# A helical minibinder against a TnsA endonuclease domain protein

The target is a TnsA endonuclease N-terminal domain-containing protein from Burkholderiales.

Target sequence: MLEWRLDNADIREQFPLDRDISLEIAHEIGVPHPYYPGTNVPCVMTLDFLVTRIVDGQEVLKAYSVKEQKALTPEVVARLEIEHAICSGMGLSYDLIIKERLPHAKVRNLLWIRKAQLEPDAAEAYPGFYEEHQSRMVQDLAATSFSGSLVDYCTNYDRRCSVDAGTGMRVARMLLANRALSMDLNNPRPERAPLASFQLSAVPGRLRAVGGA

Starting binder, 75 residues: GLSLREQVDELAKQRAEKKVTIREAIARLKRILRDYHGGSYSSREMFDAFQLFQRLSEKHKKKLRRRRRRGEFRR

This is the structural model for those sequences.
């Protein structure tokens, strides 16, 4: 989600804060510092995400915490206040993201696309197999008048190219990931969407996967 | 002039010795960056300096703990 919205300069996850720093800040702002359950050991606090964007040619950092709504206990809110105070001191923007407010279909589709990039290359029939088929599918889509769904096209592609079932769909997801192919990310069933609803792009862009660091 | 790393290292030493509060240390870090970069700095430069400051502060705290273990605490 963040990588699609943020122009993809960089994302870092779980950046640790020195306990000495978080303890002192908690004291200054008058909130309790979290401790490991059943102990007197202060927790090591982390910033969930640090995102770099390019704005007017300059790198701008923003911090995010991501929480489920029901996880917002007084203890968690105190942690968020400490994180906010540290970010404010450094001049960093800080926002809270509630998981339940994220667009469900868009998140699922971005994860579905990313999984095609993250699966091991060990599944390749030979080195460069998926690179070859990405190029081939782009050319095929540019020349096609196929009237079925994405899954129907990919099934047909598998048979025409004598590749294992599922290969075409994985190649299509790779094209979506590098933005050679585009779709409506809010579509709840992209596999069954008409092929005509997808668009080819000449822009050789690569999208960073959600959660990259 | 001192390098950026040398300036941040001295600040981290003072922080590890508790000679400055964390708020004071952050304010000094901003001044170091502003002076080093000729009047302004990006949020990325501030974050990188803070990360360096944390690492160097932990390094200095470890040295102090080792000296206490060896009976060198009187210094």
């Amino acid at each position: 989600m963040l990588e699609w919205r943020l122009d993809n300069a960089d994302i870092r996850e779980q950046f640790p804060l020195d306990r000495d720093i978080s303890l002192e800040i908690a004291h200054e702002i008058g909130v309790p510092h979290p401790y490991y359950p059943g102990t007197n050991v202060p927790c090591v606090m982390t910033l969930d995400f640090l995102v770099t964007r390019i704005v007017d040619g300059q790198e701008v950092l923003k911090a995010y915490s991501v929480k489920e709504q029901k996880a917002l206990t007084p203890e968690v809110v105190a942690r968020l206040e400490i994180e906010h105070a540290i970010c404010s001191g450094m001049g960093l923007s800080y926002d809270l993201i509630i998981k339940e407010r994220l667009p469900h279909a868009k998140v699922r589709n971005l994860l579905w696309i990313r999984k095609a990039q993250l699966e091991p290359d060990a599944a390749e029939a030979y080195p460069g197999f998926y690179e070859e088929h990405q190029s081939r599918m782009v050319q095929d889509l540019a020349a096609t008048s196929f009237s079925g769904s994405l899954v129907d096209y990919c099934t047909n592609y598998d048979r025409r190219c004598s590749v294992d079932a599922g290969t075409g769909m994985r190649v299509a997801r790779m094209l979506l990931a590098n933005r050679a192919l585009s779709m409506d990310l809010n579509n709840p069933r992209p596999e069954r969407a008409p092929l005509a609803s997808f668009q080819l792009s000449a822009v050789p862009g690569r999208l960073r996967a959600v959660g990259g660091a | 002039g001192l390098s950026l790393r040398e300036q941040v290292d001295e600040l981290a030493k003072q922080r590890a010795e508790k000679k400055v509060t964390i708020r004071e240390a952050i304010a000094r870090l901003k001044r170091i960056l502003r002076d080093y970069h000729g009047g302004s700095y990006s949020s990325r430069e501030m974050f990188d300096a803070f990360q360096l400051f944390q690492r160097l502060s932990e390094k200095h705290k470890k040295k102090l703990r080792r000296r206490r273990r060896r009976g060198e605490f009187r210094r």

The site combines a nonpolar surface, including target F15, L17, I21, L50, L61 and M90, with the acidic residues D18, D20, E24 and E28. The target's strands present mixed charges at D10, R12 and E59. The binder meets this site mainly through its third helix, with further contacts from its first and second.

All structures and binding effects described here come from computation, not experiment.

## Round 1: E58D

Replacing binder E58 with aspartate gives a large predicted loss. E58, in helix 3, lies near the like-charged target D18. Aspartate keeps that charge on a shorter side chain, and the variant cannot be placed reliably on the target. Aspartate's lower helix propensity may contribute, but the contacts do not explain the loss. The starting design remains the current lead.

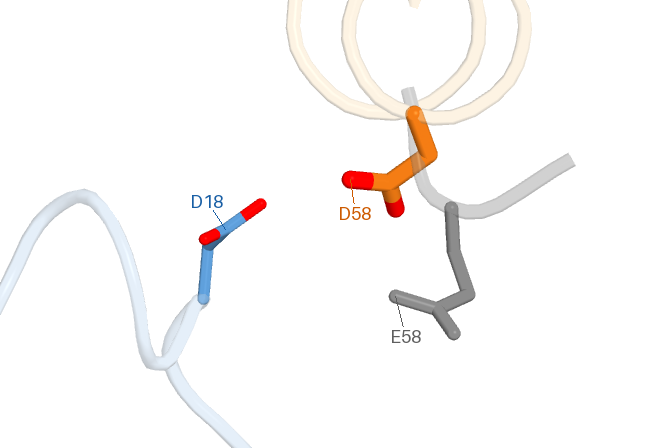
Binder E58D beside target D18, with the old side chain in gray, the new one in orange and the target residue in blue. Here and below, any dashes link polar atoms that lie close in one sampled model; the discussion ignores those that don't recur across predictions.

## Round 2: Q51E

Q51E is predicted to strengthen binding greatly, and becomes the current lead. Both side chains at this helix 3 position rest against target F15. Elsewhere, binder I26, F47 and F50 gain contacts with target M90, L92 and F15, respectively. Glutamate preserves glutamine's shape while adding a negative charge, which plausibly suits the nearby target R12.

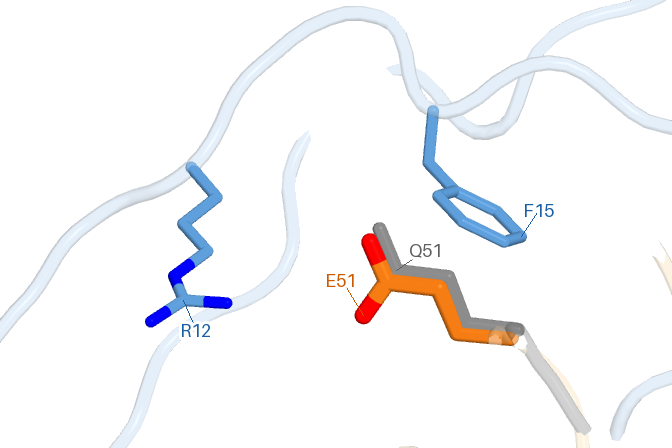
Binder Q51E with target R12 and F15.

## Round 3: R23H + Q54A

With R23H + Q54A, predicted affinity is far lower, and the pair is dropped. Binder R23, in helix 2, forms a salt bridge with target E28. Binder Q54, in helix 3, hydrogen-bonds to the backbone of target P16 and D18 while lying against L17, D18 and I21. Histidine is mostly neutral and alanine has no side-chain amide, so both sets of interactions are probably compromised. No dependable binding arrangement emerges, and either replacement could be responsible.

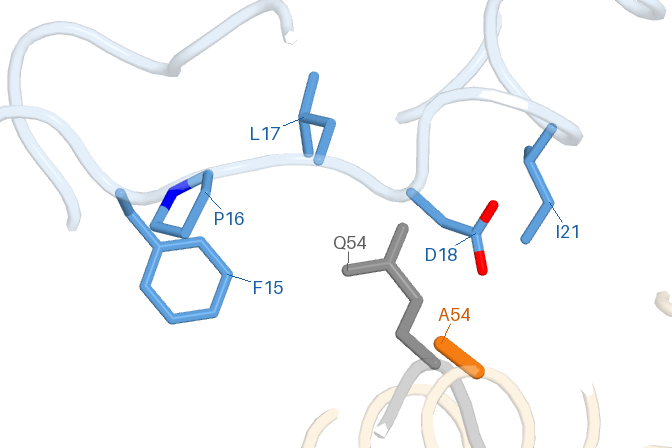
Binder Q54A with target F15, P16, L17, D18 and I21.

## Round 4: Q54I

Q54I alone brings a large predicted loss and is not kept. Isoleucine offers nonpolar bulk but cannot reproduce glutamine's hydrogen bonds to the backbone of target P16 and D18. The binder's placement becomes uncertain, suggesting that this target loop needs a polar partner.

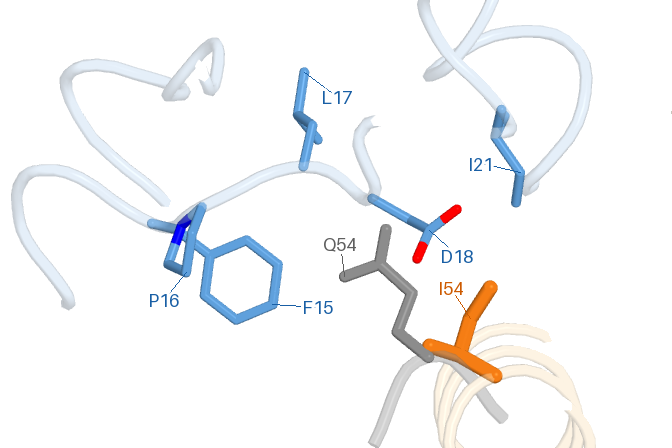
Binder Q54I beside target F15 through D18 and I21.

## Round 5: T21R

T21R is predicted to weaken binding sharply, so the current lead stands. Binder T21, in the loop before helix 2, only grazes target E24. Arginine might seem a good match for that acid, yet the variant has no well-defined position on the target. So slight an original contact does not account for the result.

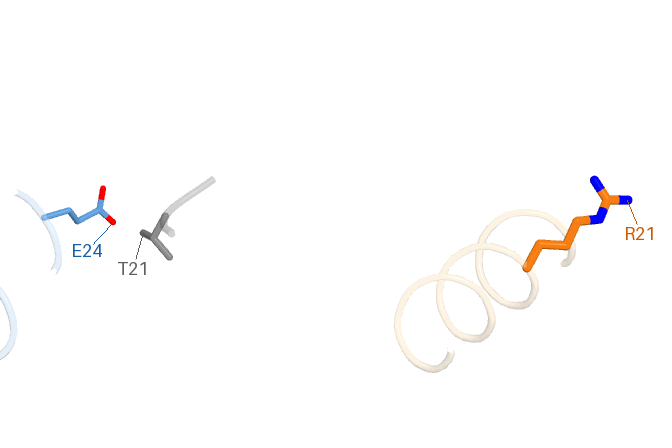
Binder T21R near target E24, with the variant overlaid on the earlier design's pose.

## Round 6: S42F

Predicted affinity is lower with S42F, and serine stays. In the loop before helix 3, binder S42 makes marginal contact with target E59. Phenylalanine leans on target Q58 instead, while binder F47 loses contact with target L92. The ring may gain peripheral contact at the expense of the nonpolar fit.

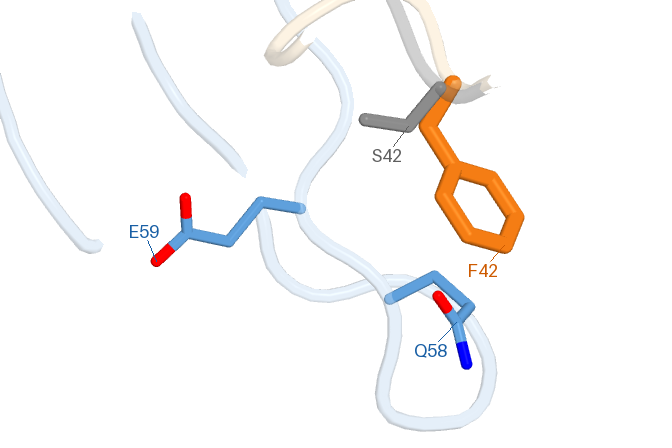
Binder S42F with target Q58 and E59.

## Round 7: K30E + E51D

K30E + E51D produces a predicted loss, and neither is retained. Binder K30, in helix 2, hydrogen-bonds to the backbone of target G89 and lies against M90, whereas E30 makes no lasting contact. Binder D51 still touches target F15 and forms a salt bridge with R12, but binder F47 and F50 lose target L92 and L17, respectively. Removing lysine's hydrogen bond may outweigh the new bridge, although the two effects are not separated.

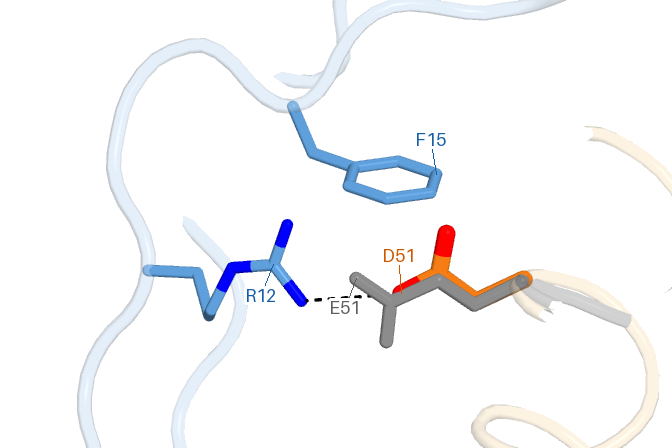
Binder E51D with target R12 and F15.

## Round 8: K61R

K61R yields a predicted gain and joins Q51E in the current lead. At this helix 3 position, arginine preserves lysine's salt bridges to target D18 and D20 and also packs against D20. Its broad guanidinium group probably fits these acids better. Binder K18 gains a salt bridge to target D20, and binder R44 and F53 meet target L61 and I21, respectively. Binder F47 gives up target L92, and binder F50 gives up target F15.

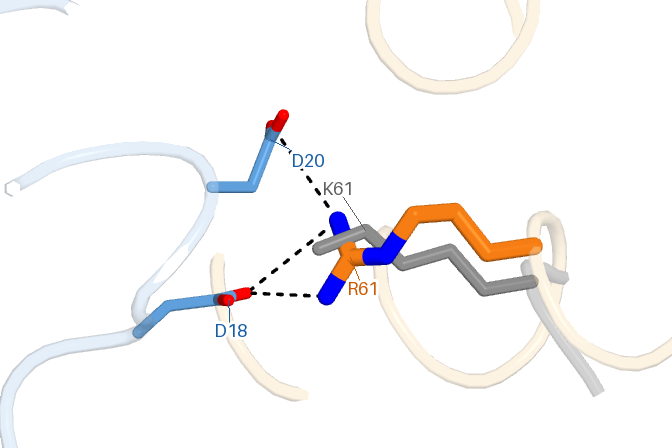
Binder K61R with target D18 and D20.

## Round 9: R15L

A large predicted loss follows R15L, which is discarded. From helix 1, binder R15 forms salt bridges with target D20 and E24, while leucine finds no stable contact. Among other shifts, the bridge between binder K18 and target D20 also disappears. This acidic patch appears to need a long, positively charged partner.

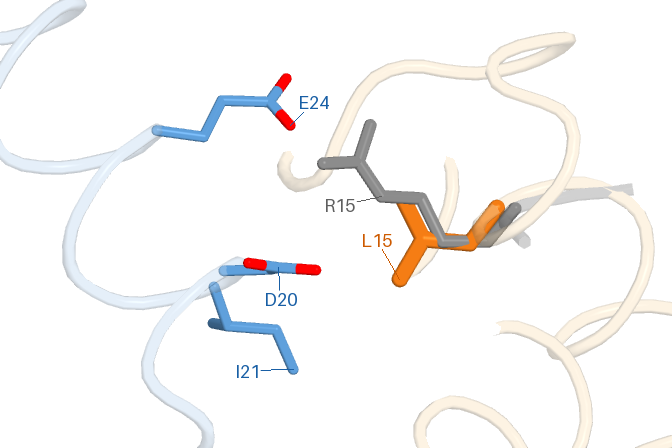
Binder R15L with target D20, I21 and E24.

## Round 10: Q54I

Q54I, now in the presence of R61, again leaves predicted affinity far lower. The amide that bonds to the backbone of target P16 and D18 is gone, and the modelled complex is unreliable. The nearby arginine apparently cannot compensate, so binder Q54 stays.

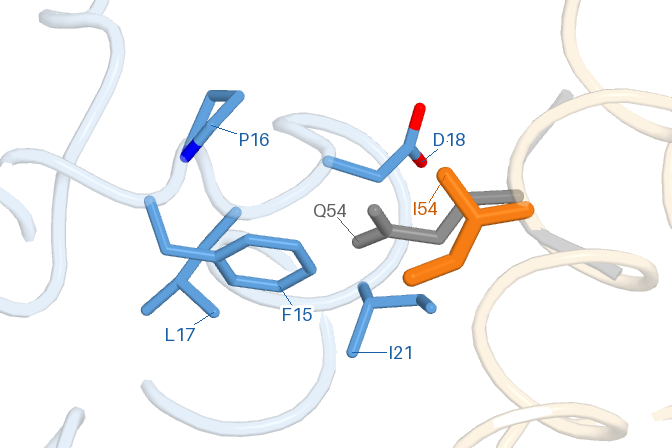
Binder Q54I with target F15, P16, L17, D18 and I21.

## Round 11: F50L

F50L is predicted to weaken binding greatly and is set aside. Binder F50, in helix 3, sits against target I21 and M90. With leucine, no convincing placement is found. Although still hydrophobic, leucine is smaller and lacks a flat ring, so it may fail to span these residues.

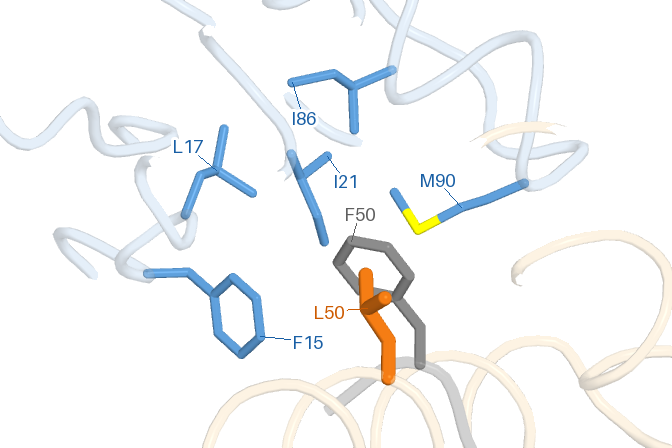
Binder F50L among target F15, L17, I21, I86 and M90.

## Round 12: R44E

The charge reversal R44E lowers predicted affinity, leaving the current lead in place. Binder R44, early in helix 3, hydrogen-bonds to target T52, pairs with E59 and touches L61. Glutamate keeps the hydrogen bond, and both it and binder D48 form salt bridges to target R12. However, it also sits near target E59, where repulsion and the lost L61 contact may outweigh the new bridges.

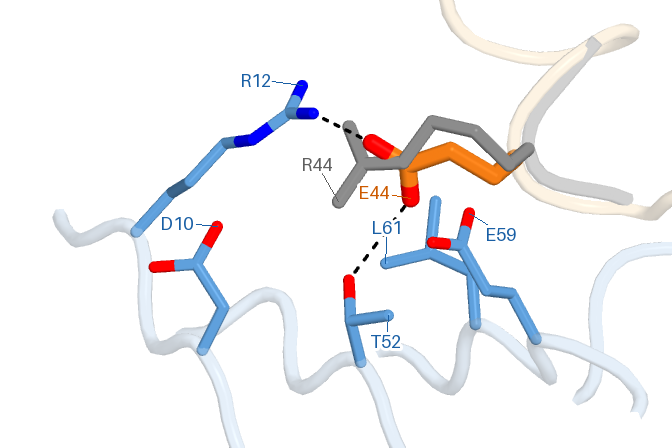
Binder R44E with target D10, R12, T52, E59 and L61.

## Round 13: I22F

I22F leaves predicted affinity about the same and is not adopted. In helix 2, either residue contacts target I21 and I25 and makes a backbone hydrogen bond to E24. The ring trades packing against target E24 for I86. Binder R15 gains a hydrogen bond to the target D20 backbone and binder F50 regains target F15, but binder K18 and F53 lose their partners. These changes seem to cancel.

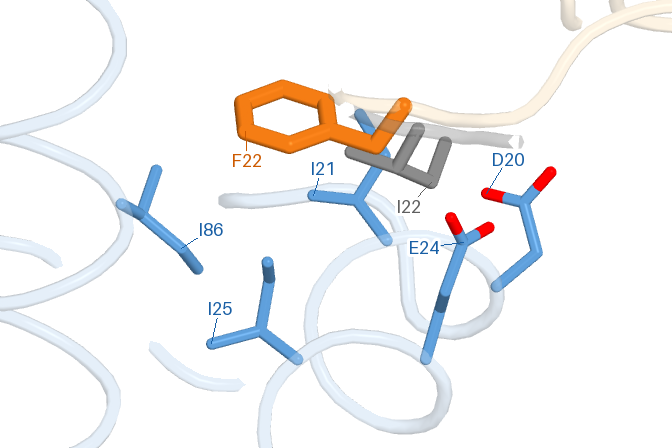
Binder I22F with target D20, I21, E24, I25 and I86.

## Round 14: I26F + S43D

I26F + S43D is predicted to strengthen binding, and both enter the current lead. In helix 2, binder I26 only skims target G89 and M90, while phenylalanine settles against them. In helix 3, binder D43 keeps serine's hydrogen bond to the target L61 backbone and adds contact with V60, L61 and L92. Binder F50 regains target F15, and binder R23 loses its packing against target E28. Fuller surface contact is a plausible cause, but neither replacement can be credited alone.

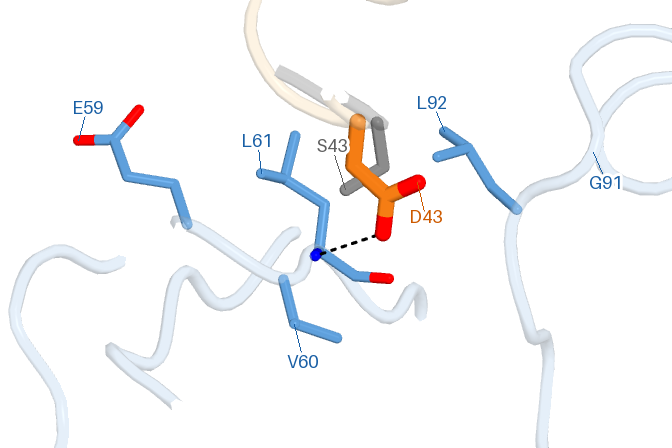
Binder S43D with target E59, V60, L61, G91 and L92.

## Round 15: R31Q

Predicted affinity is essentially unchanged by R31Q, which is not carried forward. Neither side chain at this helix 2 position engages the target consistently, which probably explains the tolerance.

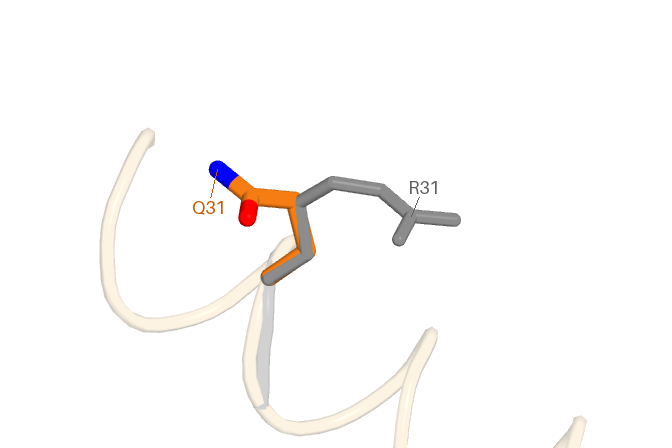
Binder R31Q, with no target residue close enough to show.

## The final design

The best design carries I26F + S43D + Q51E + K61R. Its predicted affinity is far higher than that of the start, and its interface is modelled with confidence, including a salt bridge between binder E51 and target R12.

Final sequence: GLSLREQVDELAKQRAEKKVTIREAFARLKRILRDYHGGSYSDREMFDAFELFQRLSEKHRKKLRRRRRRGEFRR

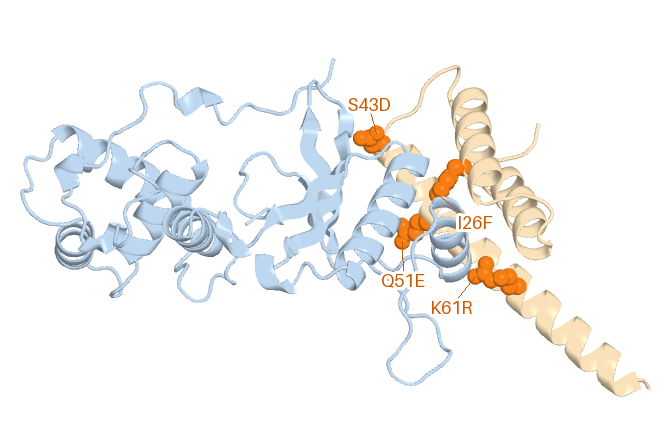
The final complex, with the target in pale blue, the binder in pale orange and side chains that differ from the start as orange spheres.

## What this target wants from a binder

The predictions favor a nonpolar center flanked by specific polar contacts. On the binder, position 50 prefers phenylalanine over leucine, with F26, M46, F47 and F53 covering the surrounding surface. Position 22 accepts isoleucine or phenylalanine. Binder Q54 supplies an amide for the backbone of target P16 and D18, while binder K30 and D43 engage the backbone at target G89 and L61.

The favored charges are local matches: binder R15 and R61 facing the target acids D18, D20 and E24, binder R44 beside target E59, and binder E51 beside target R12.

The predictions argue against nonpolar replacements at binder positions 15 and 54, and against reversing the charge at 44. Even lightly engaged binder positions call for care, since T21R, S42F and E58D all bring predicted losses.